# Side chains at a nanobody interface with an Aha1-like protein

The target is an Activator of Hsp90 ATPase homologue 1/2-like C-terminal domain-containing protein, or possibly one domain of it. The binder is a 122-residue nanobody.

Target sequence: MNAPAVIHLEHRYSAPPSAVWRALTDPELHARWWAPGDVRAVVGHRFELDMGPWGKQACEVLAVEAERLLSYRFAIGKLDTIITWRLTPEGAGTLLTLTHEGFNLDSASGKSAFEGMKPGWPKVLERLGTTL

Starting nanobody: EVQLVESGGGLVQPGGSLTLSCAASGFTESIIAMAWYRQAPGKKRELVAGIDRYDFEIYADSVKGRFTISRDNAKNSVYLQMNSLRAEDTAVYYCAAYASNPRNIELMVPYWGQGTLVTVSS

The two are predicted to dock like this:
């Protein structure tokens, strides 16, 4: 019986949800804290994230609730995972929840990606805060 | 002018070790990731190992457990520790750097070093 193949993290920011939402959905801001790519908050929008040595990762937006939820397929045809960002107002600030799920731990590539991204995501979320 | 300078290549016997170094200079943009690639005669250039600005590492299956990539942000340098070397590791090794321009969201093109030859021969 394998452990669940899900990365789940929470991070608190002093900035309001609208500011965090811009960092998630404005390609110029997005590239400052994570991977360059034409991210947009439009269901069905396909884009690529440039992951450097990991190559370009095809993505497709699955769900959008303005300033509350953004979800998209990540690494289509390679990892085939889903990334979900949720924003919850918390006083004047924001609680951000990241869920990255669907890793295939039975494959070497899926297991390697899971083991690498799990410790990497907290650092990415810290850098997101520097853009706010 | 952007430069990537590799060093540390040479002749080594099977089972031996080498450390490759790559120093980056002249970058005005943040380096997002650095990597080592290699090209053996008659083969395509292939990724050996990579490391990003969050220390996320990737390795080719053929080198996992034998090679270790690391970086020194203060020196804009990346290193490749190669242990348990085999004849099939013989290749020219190239350093690559990926930099992002925040004002241009188009896909990055890596910068390449000149290469350093590693020969594993008994």
């Amino acid at each position: 019986m394998n452990a669940p193949a899900v990365i789940h993290l929470e991070h608190r920011y002093s900035a309001p949800p609208s500011a965090v939402w811009r960092a998630l959905t404005d390609p110029e801001l997005h590239a400052r804290w994570w991977a360059p790519g034409d991210v947009r908050a439009v269901v069905g929008h396909r884009f690529e994230l440039d992951m450097g040595p990991w190559g370009k990762q095809a993505c497709e937006v699955l769900a959008v609730e303005a300033e509350r939820l953004l979800s998209y397929r990540f690494a289509i045809g390679k990892l085939d995972t889903i990334i979900t960002w949720r924003l919850t107002p918390e006083g004047a600030g924001t609680l951000l929840t990241l869920t990255h799920e669907g890793f295939n731990l039975d494959s070497a590539s899926g297991k390697s990606a899971f083991e690498g991204m799990k410790p990497g995501w907290p650092k990415v979320l810290e850098r997101l805060g520097t853009t706010l | 002018e952007v430069q990537l300078v590799e060093s540390g290549g040479g002749l080594v016997q099977p089972g031996g070790s080498l450390t490759l170094s790559c120093a980056a200079s002249g970058f005005t943009e943040s380096i997002i990731a650095m990597a080592w690639y290699r090209q053996a005669p008659g083969k395509k250039r292939e990724l050996v190992a990579g490391i990003d600005r969050y220390d996320f590492e990737i390795y080719a299956d053929s080198v996992k457990g034998r090679f270790t990539i690391s970086r020194d942000n203060a020196k804009n340098s990346v290193y490749l520790q190669m242990n348990s070397l085999r004849a099939e590791d013989t290749a020219v090794y190239y350093c690559a750097a990926y930099a992002s321009n925040p004002r241009n969201i188009e896909l990055m093109v890596p910068y390449w070093g000149q290469g350093t030859l590693v020969t594993v021969s008994s």

The target's site spans helices (including Ala31, Trp33, Met117, Lys123 and Arg127), strands (Asp50, Gly52, Trp54, Lys56) and loops (Trp34, Pro36 to Asp38, Pro53). Numbering runs sequentially along each chain and follows no antibody scheme.

None of these nanobodies was made or assayed, so all structures and outcomes are predictions. Each step is compared with the parent sequence, the best design so far.

## Step 1: Y54L

Q: What happens when Y54L puts leucine in place of a CDR2 tyrosine?

A: Predicted affinity decreases. Binder Tyr54 hydrogen-bonds to the backbone of target Trp33 and rests against Lys123, Val124 and Arg127. Leucine's side chain cannot make that bond, a plausible cost, although the variant's placement is uncertain.

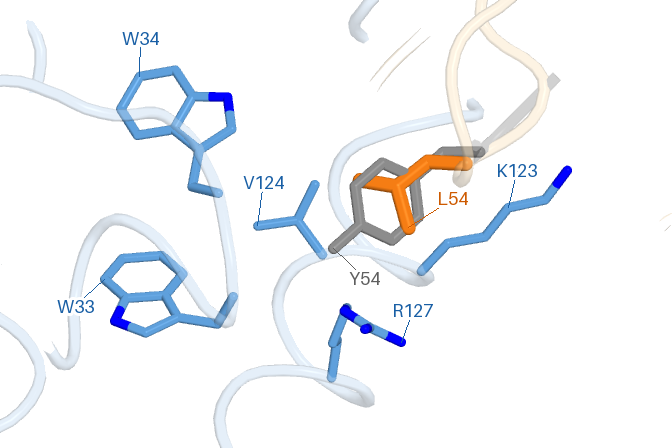
Y54L, with the old side chain gray, the new one orange, and target Trp33, Lys123, Val124 and Arg127 blue. Only one of the repeated predictions is pictured each time, with dashes for its possible hydrogen bonds; some don't hold up in repeat predictions, and the text doesn't count them.

## Step 2: Y54H

Q: How does histidine fare at the same position, in Y54H?

A: This replacement is predicted to diminish binding. Histidine is aromatic and polar but shorter, so it may not reach the target's Trp33 backbone. No reliable model confirms this.

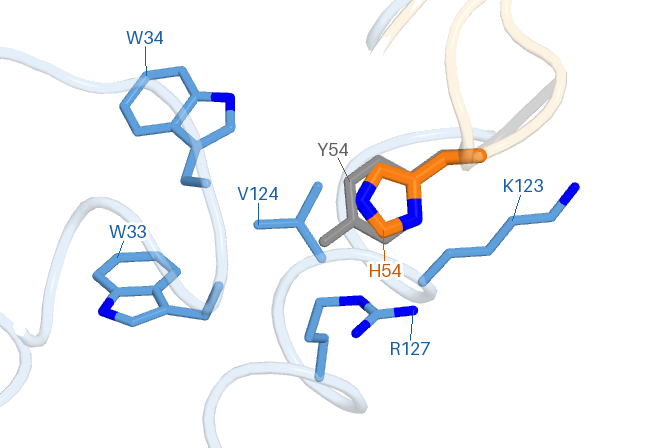
Y54H, overlaid on the parent's pose, near target Trp33, Lys123 and Arg127.

## Step 3: R53W

Q: What does R53W, a large aromatic replacement in CDR2, do?

A: Predicted affinity decreases. Binder Arg53 lies near target Arg127, another positive charge. Tryptophan removes that pairing, so the known contacts do not explain the loss, and its own position is unresolved.

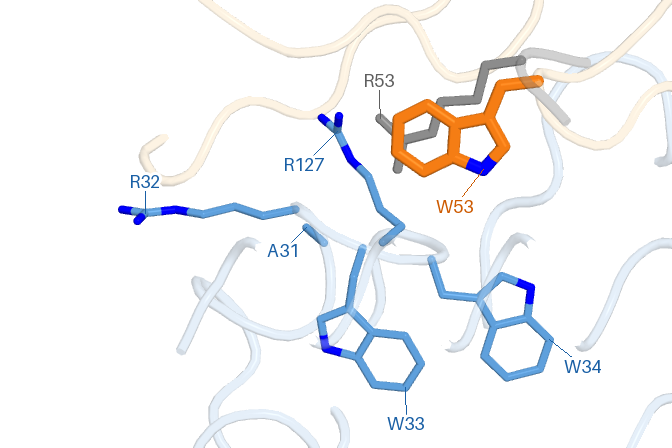
R53W beside target Ala31 to Trp34 and Arg127.

## Step 4: R53H and D55W

Q: What follows from combining R53H and D55W in CDR2?

A: The pair is predicted to diminish binding. Binder Asp55 forms a salt bridge with target Lys123, which tryptophan cannot keep. That may matter, but Arg53 changes too, and the new arrangement is unclear.

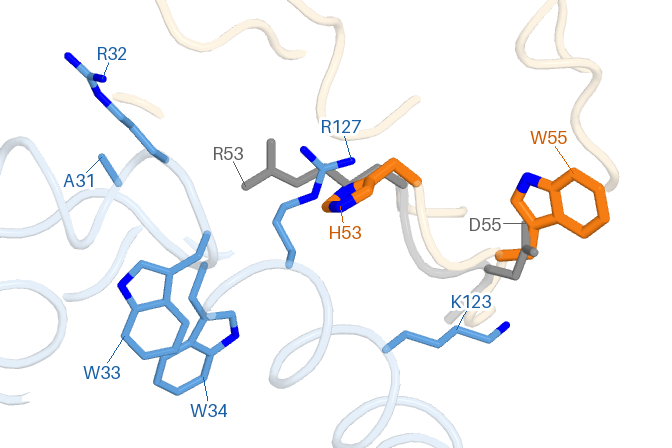
R53H and D55W, overlaid on the parent's pose, with target Trp33, Lys123 and Arg127.

## Step 5: Y54L and F56L

Q: How do two leucines, Y54L and F56L, compare with CDR2's aromatic rings?

A: Predicted affinity decreases, and the complex cannot be modelled reliably. Binder Phe56 lies against target Trp54, Gly116 and Met117. Since Y54L is unfavorable alone, this says little about leucine at 56.

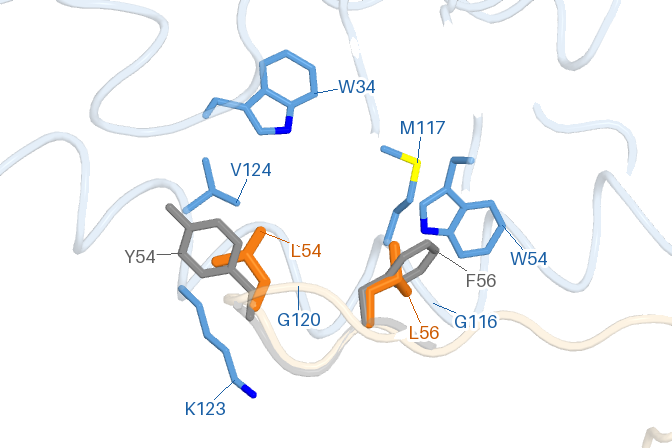
Y54L and F56L, overlaid on the parent's pose, with target Trp54, Met117, Lys123 and Val124.

## Step 6: A35L

Q: What is the effect of enlarging a CDR1 side chain with A35L?

A: It is predicted to diminish binding. Binder Ala35 already reaches target Pro53 with just a methyl group. Leucine may crowd that spot, though its geometry is uncertain.

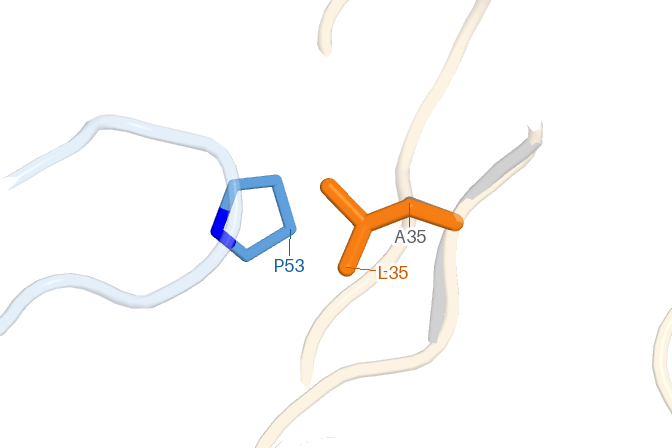
A35L, overlaid on the parent's pose, beside target Pro53.

## Step 7: Y98Q

Q: In CDR3, what does trading tyrosine for glutamine, Y98Q, bring?

A: Predicted affinity decreases. Binder Tyr98 covers target Gly52 and Pro53. Aromatic rings often sit well against proline, and flexible, polar glutamine probably offers a poorer surface; no dependable structure settles this.

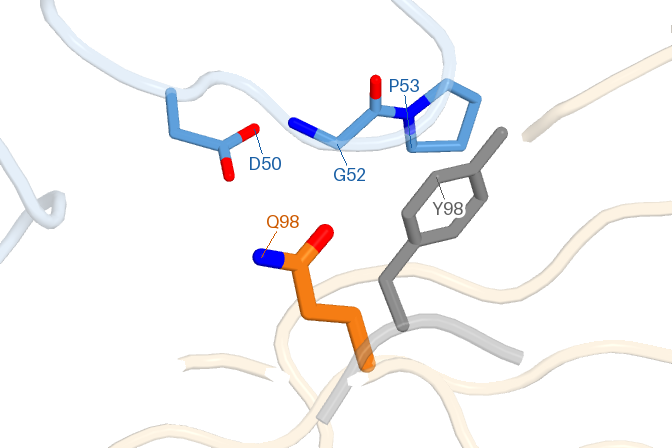
Y98Q with target Asp50, Gly52 and Pro53.

## Step 8: R53A

Q: What if R53A trims the CDR2 arginine to alanine?

A: Trimming is predicted to diminish binding, with no clear docking arrangement. Both large and small neutral replacements lose ground, suggesting that binder Arg53 contributes something despite nearby target Arg127. The starting design remains the parent sequence.

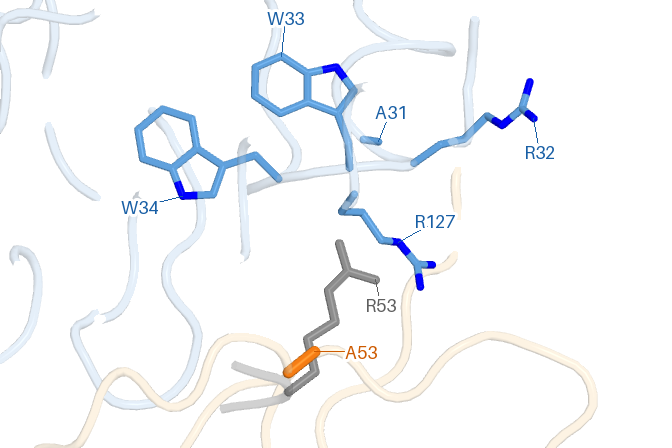
R53A near target Ala31 to Trp34 and Arg127.

## Step 9: L107T

Q: How does a smaller, polar CDR3 residue, L107T, affect binding?

A: Predicted affinity increases greatly, and L107T is carried forward. Binder Leu107 presses against target Asp50 and Lys56, whereas threonine only grazes them and Pro36. Elsewhere, binder Arg53 now touches target Arg127, and binder Glu106 meets target Gly37, though near negative Asp38. Withdrawing a greasy group from a charged patch may let the loop settle.

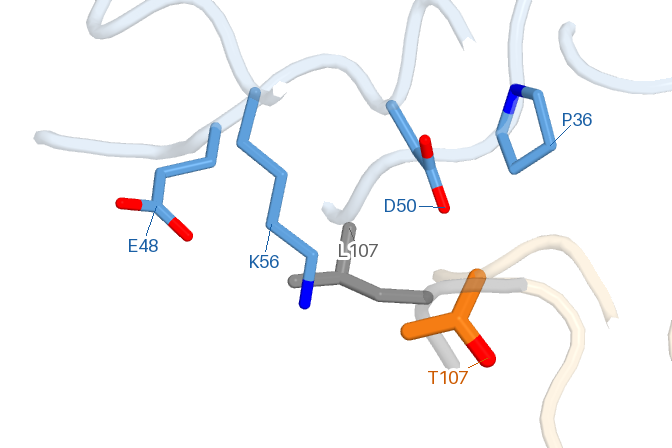
L107T with target Pro36, Glu48, Asp50 and Lys56.

## Step 10: I105P and M108S

Q: What do I105P and M108S do together in CDR3?

A: They are predicted to boost binding, and both join the parent sequence. Binder Pro105 keeps isoleucine's contacts with target Pro27 and Glu28 and adds a backbone-to-backbone hydrogen bond with Gly37. Binder Ser108 gives up methionine's packing against target Pro36 and Asp50 to Gly52, but retains the backbone bond to Asp50 and adds a side-chain one.

Binder Arg53 also gains hydrogen bonds to the target backbone at Ala31 and Trp34, and binder Ile32 reaches target Pro36. Neither replacement can be credited alone.

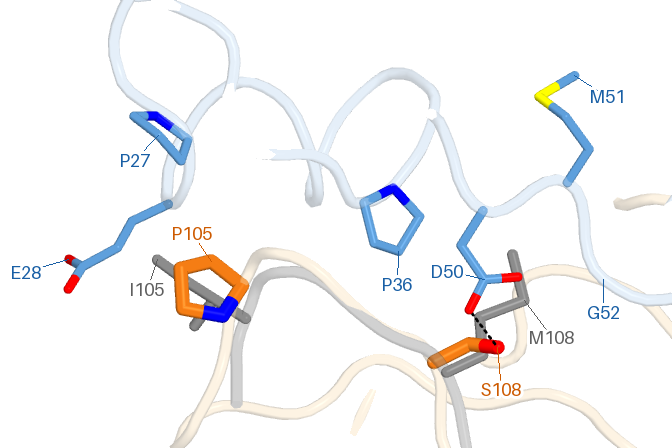
I105P and M108S with target Pro27, Glu28, Pro36 and Asp50 to Gly52.

## Step 11: Y54V and F56M

Q: What comes of pairing Y54V with F56M in CDR2?

A: Predicted affinity is essentially unchanged, so the parent sequence stays. Binder Val54 loses tyrosine's contacts with target Trp33 and Arg127, but still touches Lys123 and Val124, and its backbone hydrogen-bonds to Lys123. Binder Met56 reaches target Met117 and binder Ile58 meets target Pro53, while binder Pro105 loses its contacts. Gains and losses may cancel.

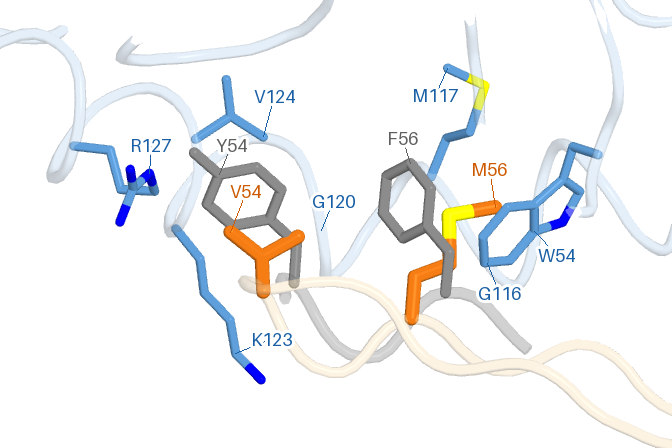
Y54V and F56M with target Trp54, Met117, Lys123, Val124 and Arg127.

## Step 12: A35M and E106N

Q: How does the design respond to A35M in CDR1 plus E106N in CDR3?

A: Predicted affinity decreases sharply, leaving no trustworthy model of the complex. Asparagine removes binder Glu106's charge near target Asp38, while methionine adds bulk where binder Ala35 meets target Pro53. Crowding would fit the A35L result, but the two effects are not separated.

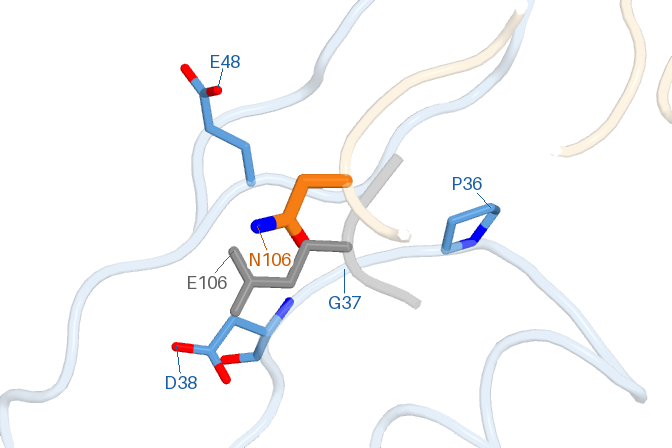
E106N with target Pro36, Gly37, Asp38 and Glu48.

## Step 13: S108P

Q: What does another CDR3 proline, S108P, do?

A: It is predicted to diminish binding severely. Binder Ser108 hydrogen-bonds to target Asp50 through both backbone and side chain, whereas Pro108 makes no lasting target contact. Proline has neither an amide hydrogen nor a hydroxyl, which likely outweighs a new contact between binder Ile58 and target Pro53.

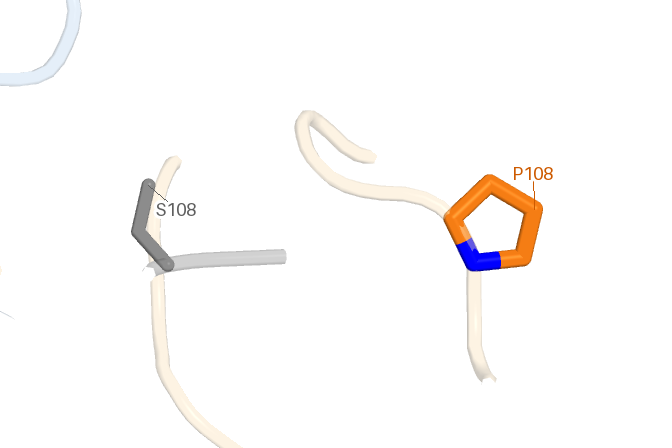
S108P, with the old binder overlaid on the new pose and no target residue near enough to draw.

## Step 14: F56M

Q: What does the CDR2 replacement F56M do alone?

A: Predicted affinity increases, and Met56 is kept. In this parent, binder Phe56 touches target Trp54 and Gly116; methionine also reaches Met117, perhaps because its flexible chain follows the surface better. By comparison, Y54V appears to have offset this benefit in step 11.

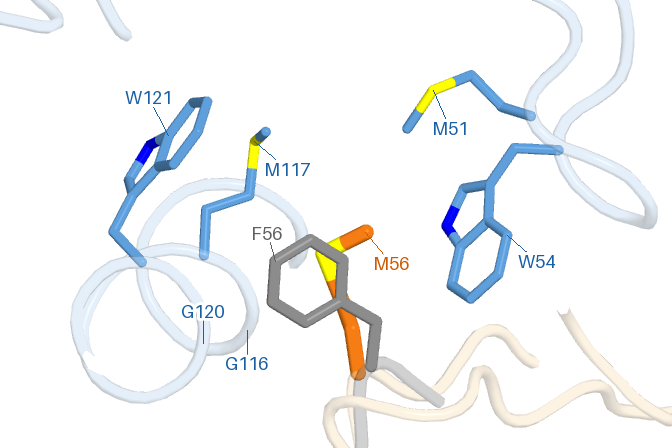
F56M among target Trp54, Gly116, Met117 and Trp121.

## Step 15: S100V and E106T

Q: What results from S100V and E106T in CDR3?

A: Together they are predicted to boost binding, and both are kept. Binder Val100 meets target Ala31, where serine had no consistent partner. Binder Thr106 stays against target Gly37 and Asp38 without glutamate's like charge, reaches Pro27, and takes over the Gly37 backbone bond from binder Pro105. Binder Arg53 loses a bond to target Arg32's backbone and its packing against Arg127. Added nonpolar contact and reduced repulsion may both contribute.

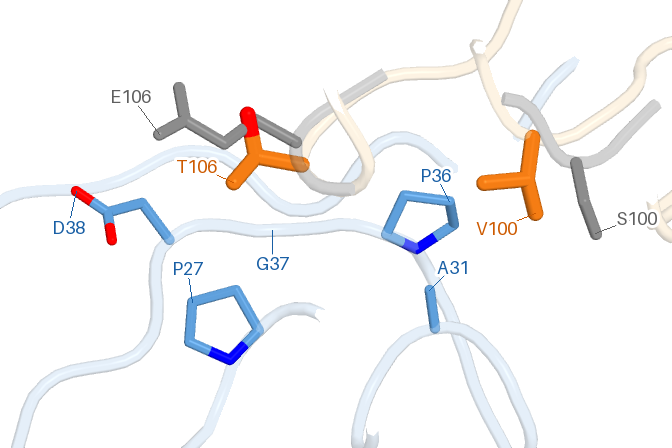
S100V and E106T with target Pro27, Ala31, Gly37 and Asp38.

## What this target wants

The best design comes from step 15 and carries F56M, S100V, I105P, E106T, L107T and M108S. Its predicted affinity is far above the start's, and its interface is modelled with confidence.

Final sequence: EVQLVESGGGLVQPGGSLTLSCAASGFTESIIAMAWYRQAPGKKRELVAGIDRYDMEIYADSVKGRFTISRDNAKNSVYLQMNSLRAEDTAVYYCAAYAVNPRNPTTSVPYWGQGTLVTVSS

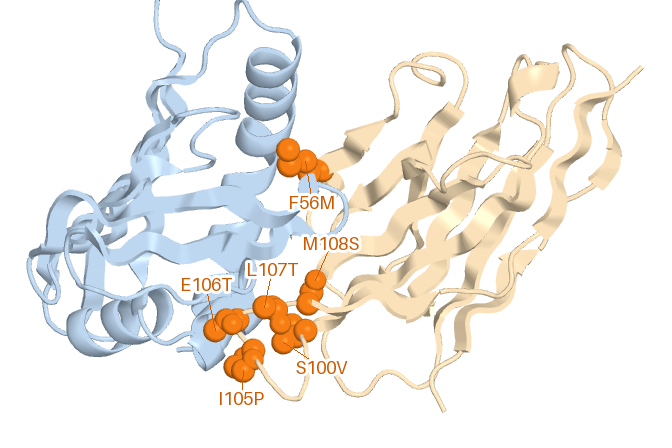
The final complex, with the target pale blue, the binder pale orange and side chains that differ from the start as orange spheres.

In the binder's CDR2, the predictions favor Arg53 and Tyr54 for hydrogen bonds to the target backbone, and flexible, nonpolar Met56 against target Trp54 and Met117. Binder Asp55 pairs with target Lys123, though it was never varied alone. Around target Pro53, they favor a small binder residue at 35 and an aromatic one at 98.

Further along CDR3, they favor compact polar residues facing the target's aspartates: Thr107 and Ser108 near Asp50, and uncharged Thr106 near Asp38. Support for binder Thr106, Val100 and Pro105 comes only from paired replacements.

The predictions argue against bulk at binder position 35, leucine at 107, proline at 108, giving up the tyrosines at 54 and 98, and removing Arg53 merely because a like charge is nearby.